User: Which surface of this Bacillales ferrochelatase does my antibody Fv cover?

Target: MRGIVLLNPNYKIGDLHTNESFAIQKIVTDKYMEEKNISPVILNPYQIHLYYTIPHELLFNLQNRKTDQIDCLVLHSPETIERFIYIYPEKWLELCGYFKEIISVATQTPVRKYEAN

Starting Fv: VH: EVQLVQSGAEVKKPGASVKVSCKASGYTLRDRVMHWVRQAPGQGLEWIGGIAVGFGLKKYRQKFQGRVTMTADTSTSTVYMELSSLRSEDTAVYYCARSGSEKIGGRTAYMIDVWGQGTLVTVSS VL: DVQVTQSPSSLSASVGDRVTITCRSSQSLIGELGNNLLSWYLHKPGKAPQLLIYEASIRESGVPDRFSGSGSGTDFTLTISSLQPEDFATYYCMQINYLPFTFGQGTKVEIK

Here is the predicted structure of the unmutated complex.
Amino acid sequence: MRGIVLLNPNYKIGDLHTNESFAIQKIVTDKYMEEKNISPVILNPYQIHLYYTIPHELLFNLQNRKTDQIDCLVLHSPETIERFIYIYPEKWLELCGYFKEIISVATQTPVRKYEAN
Amino acid sequence: EVQLVQSGAEVKKPGASVKVSCKASGYTLRDRVMHWVRQAPGQGLEWIGGIAVGFGLKKYRQKFQGRVTMTADTSTSTVYMELSSLRSEDTAVYYCARSGSEKIGGRTAYMIDVWGQGTLVTVSS
Amino acid sequence: DVQVTQSPSSLSASVGDRVTITCRSSQSLIGELGNNLLSWYLHKPGKAPQLLIYEASIRESGVPDRFSGSGSGTDFTLTISSLQPEDFATYYCMQINYLPFTFGQGTKVEIK
Repeated sequence: MRGIVLLNPNYKIGDLHTNESFAIQKIVTDKYMEEKNISPVILNPYQIHLYYTIPHELLFNLQNRKTDQIDCLVLHSPETIERFIYIYPEKWLELCGYFKEIISVATQTPVRKYEAN
Repeated sequence: EVQLVQSGAEVKKPGASVKVSCKASGYTLRDRVMHWVRQAPGQGLEWIGGIAVGFGLKKYRQKFQGRVTMTADTSTSTVYMELSSLRSEDTAVYYCARSGSEKIGGRTAYMIDVWGQGTLVTVSS
Repeated sequence: DVQVTQSPSSLSASVGDRVTITCRSSQSLIGELGNNLLSWYLHKPGKAPQLLIYEASIRESGVPDRFSGSGSGTDFTLTISSLQPEDFATYYCMQINYLPFTFGQGTKVEIK
């Protein structure tokens, strides 16, 4: 199973500071990846981290690679991508098309998968 | 042509609920966010919340949290907003409106582009 | 919540006048793509809001060229170069860079 982790450094969990929230997002998603034996996909060979933080950059990298559909996109919670969905819904639609499943770890349930046409 | 057609005016008593519908045509409902906006008499426009239909992701302005529910039926291309525990200050015209985009000069621009005609909800004893 | 403040709250003008409405945001409205996520709407009683300008300066299709928008970051302007009788309405700016989305309080334009 191959996946990509997308984190939001600007998201606040409850009343936490953004850096504490980001650390929690990373811990929770890393644990999920390990427990489910999900191998991280690396789209850019110069990538410093095994995760993404910029949805526009992730989409750009996906568009420039002719890869098979990736098994999952892993999020801490739906709220971490909420701003991107509400402002750039057609970009979110295209992003979802690269994945078989969108997973929200904090809910332990998948966020709705957008089905390919 | 994109169109949003809303259900008719409603008169309700305090404490009741109202469910306003918004039927979309000319685009695929699950591809966009549908927003709800209201205007009380003598007041400005106020964003209530929205639903990312394809993902069931709902966001409500905090003042409406716990009283508002947004749902969608993709088979009828219709979005619903239900507001419960109505008060007289909920008297307003309620609009649905969709997130839109346009290709401009080799890039995409973003806006809320198409609005329904509005639904007057009157809450009176 | 991001506050958006319009000025003036109302004005009276004659047909043919140049009208200027300003919109100020408590936070920058420059989105991730370098775009200003600020729109202008015209609203008449009994009608749906009508989009005039999006991304601060881009005129919506079918909107007369007497309407123009300018500004960036926190300060924005809608200009009507030659006011027409049909331009009697309330005008709103709306930001979509932050959730919740917020409107200015509105500017009522009355024709003398």

Advisor: It covers a mostly helical patch, with Y86, I87 and Y88 in the middle and charged E82 and R83 alongside. Loops from both the heavy chain (HC) and the light chain (LC) gather around Y86. All structures and binding effects here are computed, and confirming them would take experiments.

Binder residues carry HC or LC, and residues without a prefix are the target's. Numbering is sequential along each chain, with no antibody scheme. Each candidate is compared with the template, meaning the best design so far.

User: If HC G50N were made, would binding suffer?

Advisor: Yes, predicted binding suffers badly. HC G50, in CDR-H2, hydrogen-bonds to Y86 through its backbone, whereas the asparagine candidate has no reliable placement on the target. A side chain here may obstruct the close approach that glycine allows.

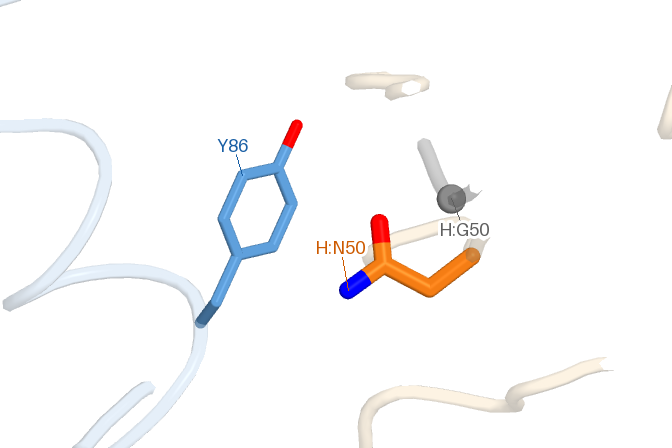
HC G50N is shown near Y86, with the old residue gray, the new one orange and the target blue. These views use one predicted model apiece and draw its polar contacts as dashes; the discussion ignores those that don't recur across predictions.

User: With HC G50Y, does the binder become less sticky?

Advisor: Yes, it is predicted to be less sticky. Tyrosine bonds to the Y86 backbone and rests against P89, but the binder shifts, gaining contacts with E90 while HC V33 and HC H35 lose Y86 and HC L57 loses E82. Glycine seems to preserve the fit around Y86. Size alone is no explanation, since tyrosine does less harm than asparagine.

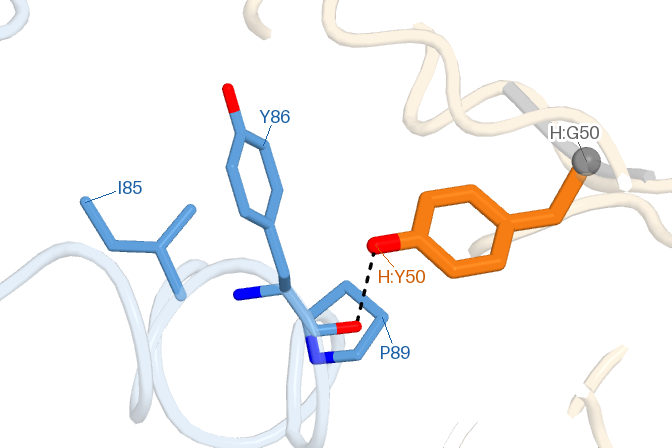
HC G50Y is shown with I85, Y86 and P89, the old binder laid onto the new pose.

User: Would HC I51L help or hurt the interaction?

Advisor: Neither, really, in the predictions. Both isomers only graze Y86 from CDR-H2, so the branching of this side chain probably matters little. HC I51 stays.

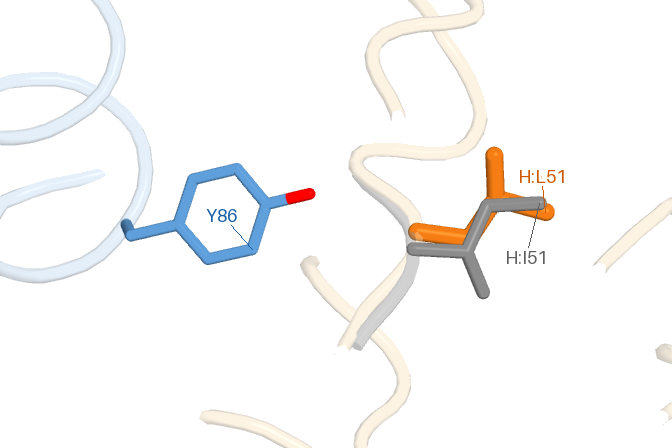
HC I51L is shown beside Y86.

User: Evaluate HC A52S against the template.

Advisor: It probably matches the template in modelled binding. Alanine and serine both sit at the fringe of I85 and Y86, and the added hydroxyl finds no evident target partner. The edit is not kept.

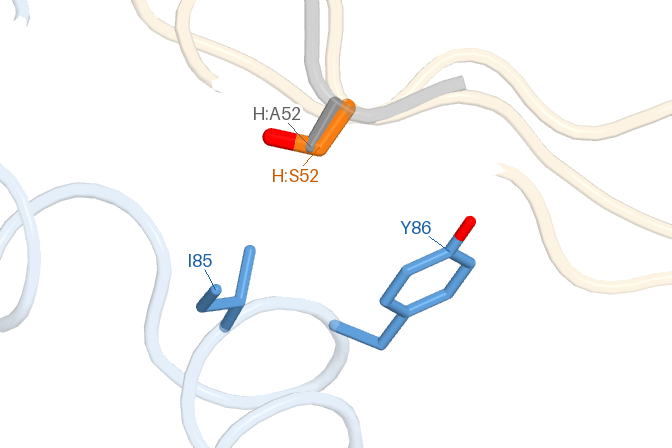
HC A52S is shown with I85 and Y86.

User: Would LC N35E make a stronger or a weaker candidate?

Advisor: Stronger, the predictions suggest, and it becomes the template. Asparagine at this CDR-L1 position scarcely reaches Y88, while glutamate hydrogen-bonds to it, plausibly thanks to its extra length. Other contacts may contribute: HC R32 now meets E90, HC F55 meets V111 and HC Y110 meets P89.

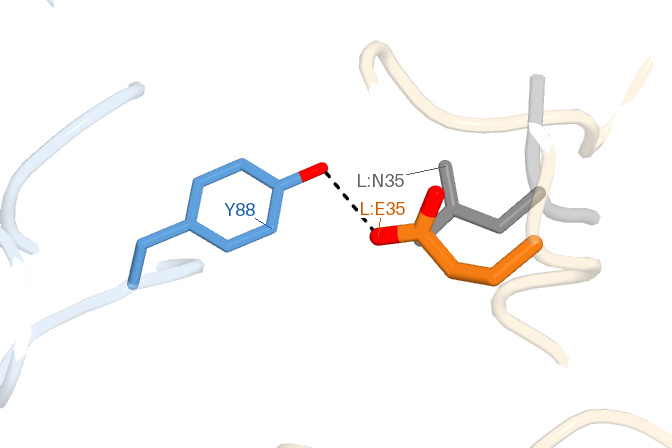
LC N35E is shown beside Y88.

User: If HC V33I were made, would binding suffer?

Advisor: Yes, binding is expected to suffer. In the template, this CDR-H1 valine lies against Y86. Isoleucine touches I85 too, but packing is lost between HC R32 and E90 and between LC E32 and R83. Even one extra carbon may nudge the binder out of its seat.

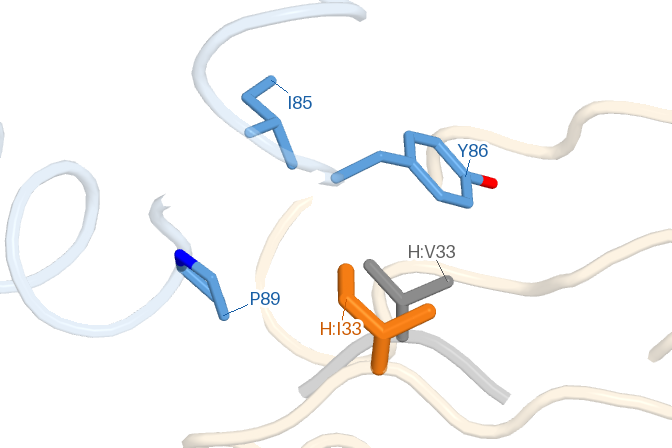
HC V33I is shown with I85, Y86 and P89.

User: Does HC R32S make the binder less sticky?

Advisor: No, it is predicted to become stickier, and the edit joins LC N35E in the template. The CDR-H1 arginine lies against E90 and forms a salt bridge with it, while serine merely brushes P89. Elsewhere, LC F101 gains contact with I87.

The contacts do not readily explain the gain. Perhaps immobilizing a long, well-hydrated arginine costs more than its salt bridge returns.

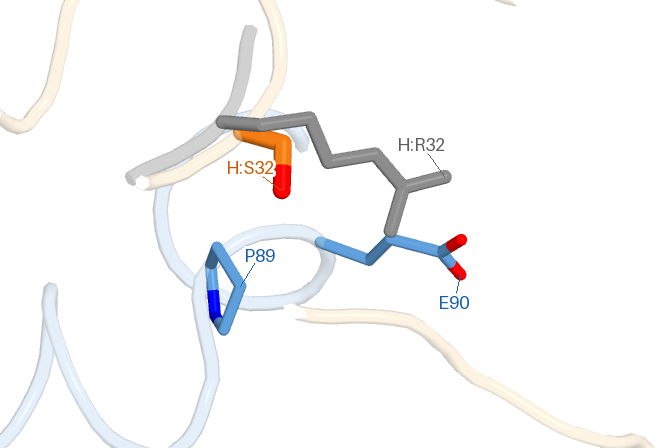
HC R32S is shown with P89 and E90.

User: Would HC S101D help or hurt?

Advisor: It hurts predicted binding greatly. This CDR-H3 serine hydrogen-bonds to E90, which aspartate hardly touches. HC Y110 also loses E90, and HC V33 loses I85. The likely trouble is that a hydrogen-bond donor gives way to a negative charge facing another negative charge.

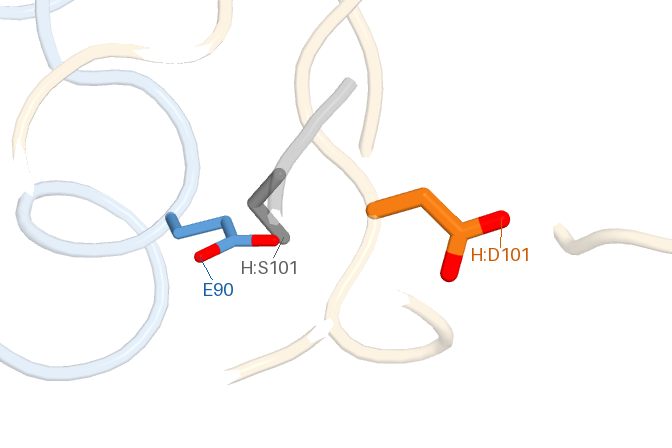
HC S101D is shown with E90, the old binder laid onto the new pose.

User: How does HC S101N compare with the template?

Advisor: It is predicted to underperform by a wide margin. Asparagine sits against E90 without reproducing serine's hydrogen bond. Because it is neutral, charge repulsion cannot be the whole story at this position, and the small hydroxyl's geometry probably matters.

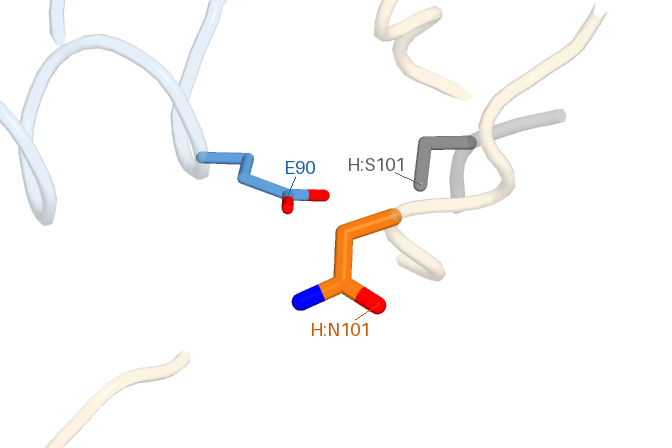
HC S101N is shown beside E90.

User: Would LC I96L be a stronger or a weaker candidate?

Advisor: Neither; its computed binding seems equivalent, so the template stands. Either residue makes only glancing contact with I87 from CDR-L3. Some HC contacts with I85 and Y86 drop away and HC F55 picks up C96, with no apparent net effect.

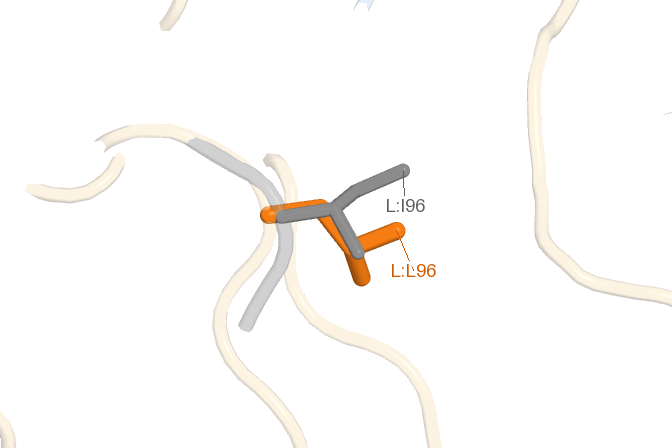
LC I96L is shown with no target residue close enough to draw.

User: If HC S101L were made, would binding suffer?

Advisor: Yes, modelled binding suffers severely. Leucine presses against P89 and E90, but its side chain cannot hydrogen-bond, and HC V33 loses I85. Aspartate, asparagine and leucine are all larger than serine and all forfeit its bond to E90, which nonpolar contact apparently cannot replace.

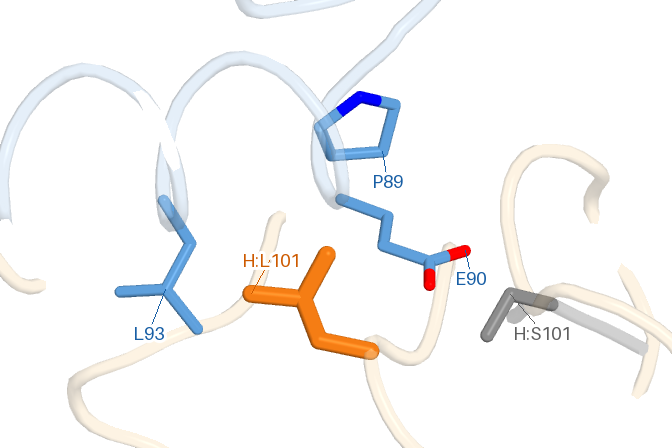
HC S101L is shown with P89, E90 and L93, the old binder laid onto the new pose.

User: With HC S32M, does the binder become less sticky?

Advisor: No, it should be about equally sticky, as predicted. Serine only skims P89, and methionine finds no stable target contact. Since such different residues tie, the benefit of HC R32S probably comes from removing arginine. Serine stays in the template.

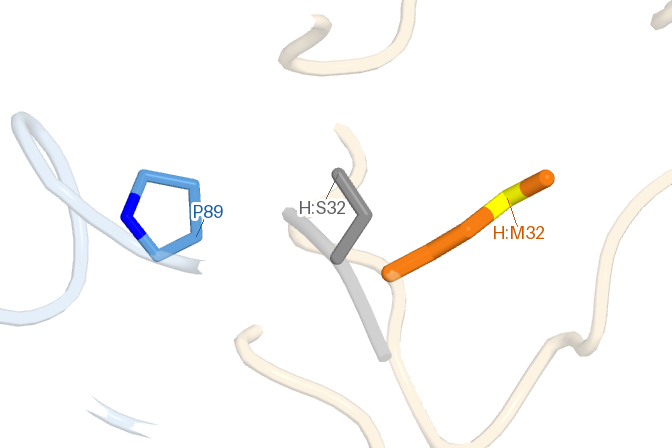
HC S32M is shown near P89.

User: Would HC V33E help or hurt?

Advisor: It is predicted to hurt a great deal. Valine nestles against I85 and Y86, while the glutamate candidate yields no trustworthy pose from which to read contacts. Burying a charge against these largely nonpolar side chains is plausibly too costly.

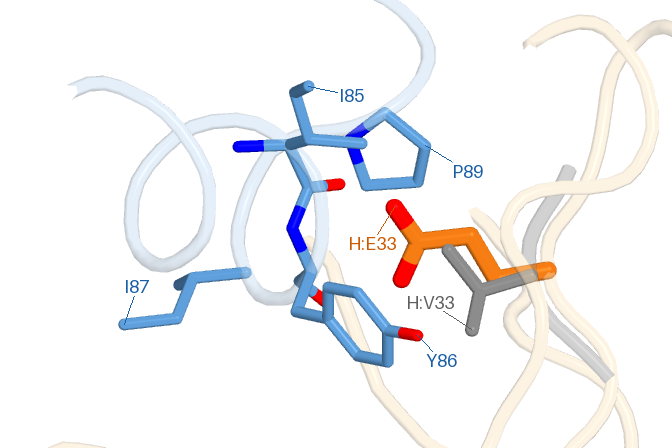
HC V33E is shown with I85, Y86, I87 and P89, the variant laid onto the earlier design's pose.

User: Evaluate LC E32D against the template.

Advisor: It probably outperforms the template in computed binding, and the edit is carried forward. Aspartate keeps this CDR-L1 position's hydrogen bond to H56, salt bridge with R83 and backbone hydrogen bond to Y88. Its packing moves from H56 and R83 to H56 and Y88, and HC Y110 gains a hydrogen bond to the K91 backbone. The shorter acid may hold the same partners in a snugger fit.

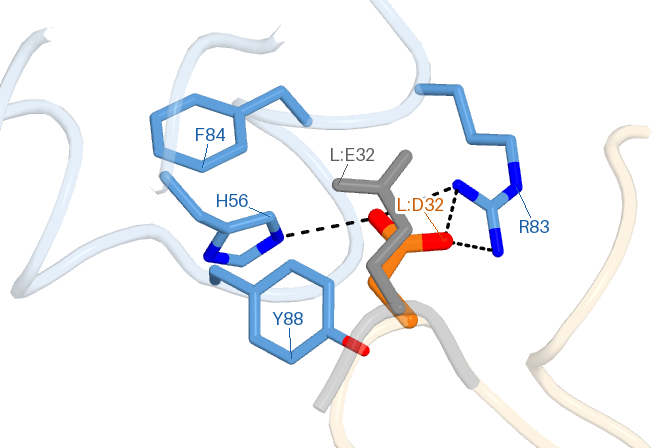
LC E32D is shown with H56, R83, F84 and Y88.

User: Would HC V33M be a stronger or a weaker candidate?

Advisor: Much weaker, according to the predictions. Methionine retains valine's contact with Y86 and extends to P89, but the backbone of HC I51 loses its hydrogen bond to Y86. Together with the isoleucine and glutamate results, this suggests a space sized for valine.

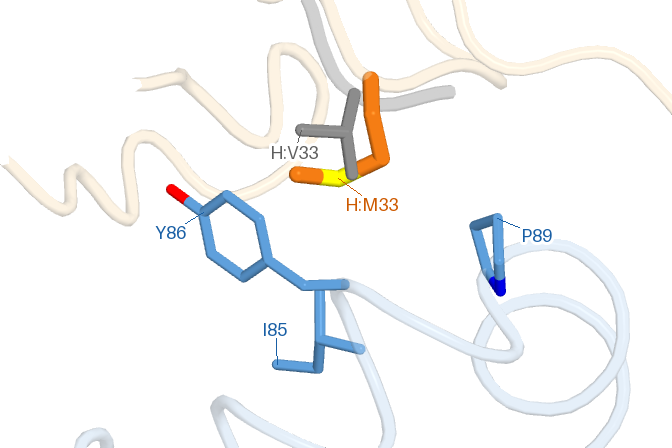
HC V33M is shown with I85, Y86 and P89.

User: If HC D31T were made, would binding suffer?

Advisor: No, it is expected to hold steady. Both residues lean on L93 from CDR-H1, a contact that needs no charge. HC F55 gains Y114 while HC R30 approaches the like-charged R112, changes that may offset each other. The template keeps aspartate.

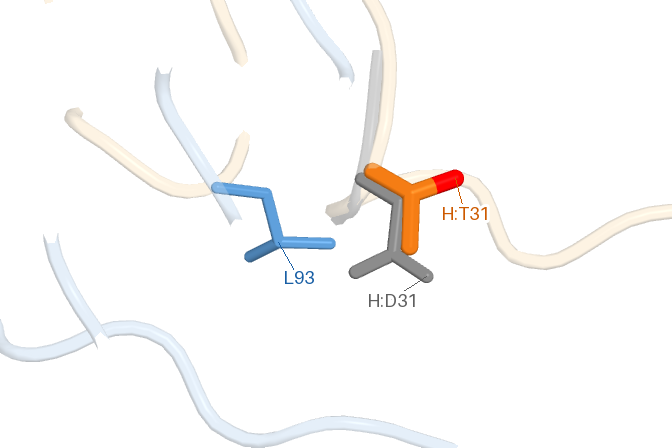
HC D31T is shown beside L93.

User: Would HC S99V help or hurt?

Advisor: It hurts modelled binding sharply. This CDR-H3 serine has only faint contact with Y86 and P89. Valine settles against P89, but the backbone bond from HC I51 to Y86 disappears, as with HC V33M. Added bulk near P89 may disturb how Y86 is held.

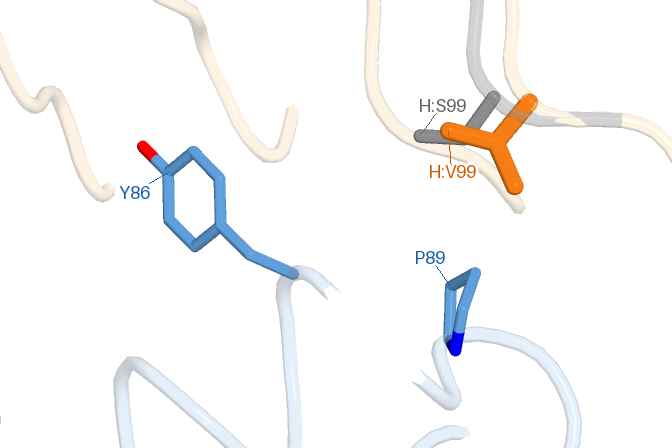
HC S99V is shown with Y86 and P89.

User: Which design comes out best overall?

Advisor: The one combining HC R32S with LC E32D/N35E. It is predicted to bind far better than the start, with a confidently modelled interface.

Final Fv: VH: EVQLVQSGAEVKKPGASVKVSCKASGYTLRDSVMHWVRQAPGQGLEWIGGIAVGFGLKKYRQKFQGRVTMTADTSTSTVYMELSSLRSEDTAVYYCARSGSEKIGGRTAYMIDVWGQGTLVTVSS VL: DVQVTQSPSSLSASVGDRVTITCRSSQSLIGDLGENLLSWYLHKPGKAPQLLIYEASIRESGVPDRFSGSGSGTDFTLTISSLQPEDFATYYCMQINYLPFTFGQGTKVEIK

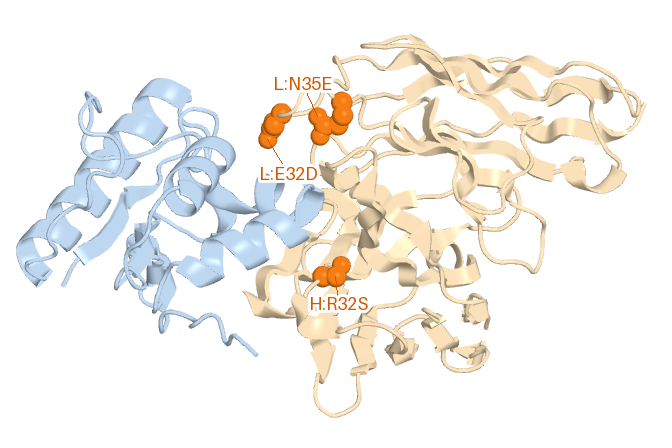
The whole final complex is shown with the target pale blue, the binder pale orange and side chains that differ from the start as orange spheres.

User: What does this target want from a binder?

Advisor: The predictions favor a close enclosure of Y86. HC V33, HC H35, HC L57, HC K59, LC L99 and LC F101 surround it, and the CDR-H2 backbone supplies hydrogen bonds. Nearby, aromatic HC F55 covers P78, I85, W92 and I102, HC K59 pairs with E82, and HC Y110 spans Y88 to K91, though no edit tests those three.

For polar contacts, they favor a short acid at LC 32 facing H56 and R83, a longer glutamate at LC 35 reaching Y88, and serine at HC 101 bonding to E90. Modest substitutions at HC 31, HC 51, HC 52 and LC 96 appear neutral.

They also favor compact residues around Y86 and P89: glycine at HC 50, valine at HC 33 and serine at HC 99. What they disfavor is extra bulk at those positions, an acid at HC 33 or HC 101, and arginine at HC 32, even with its salt bridge.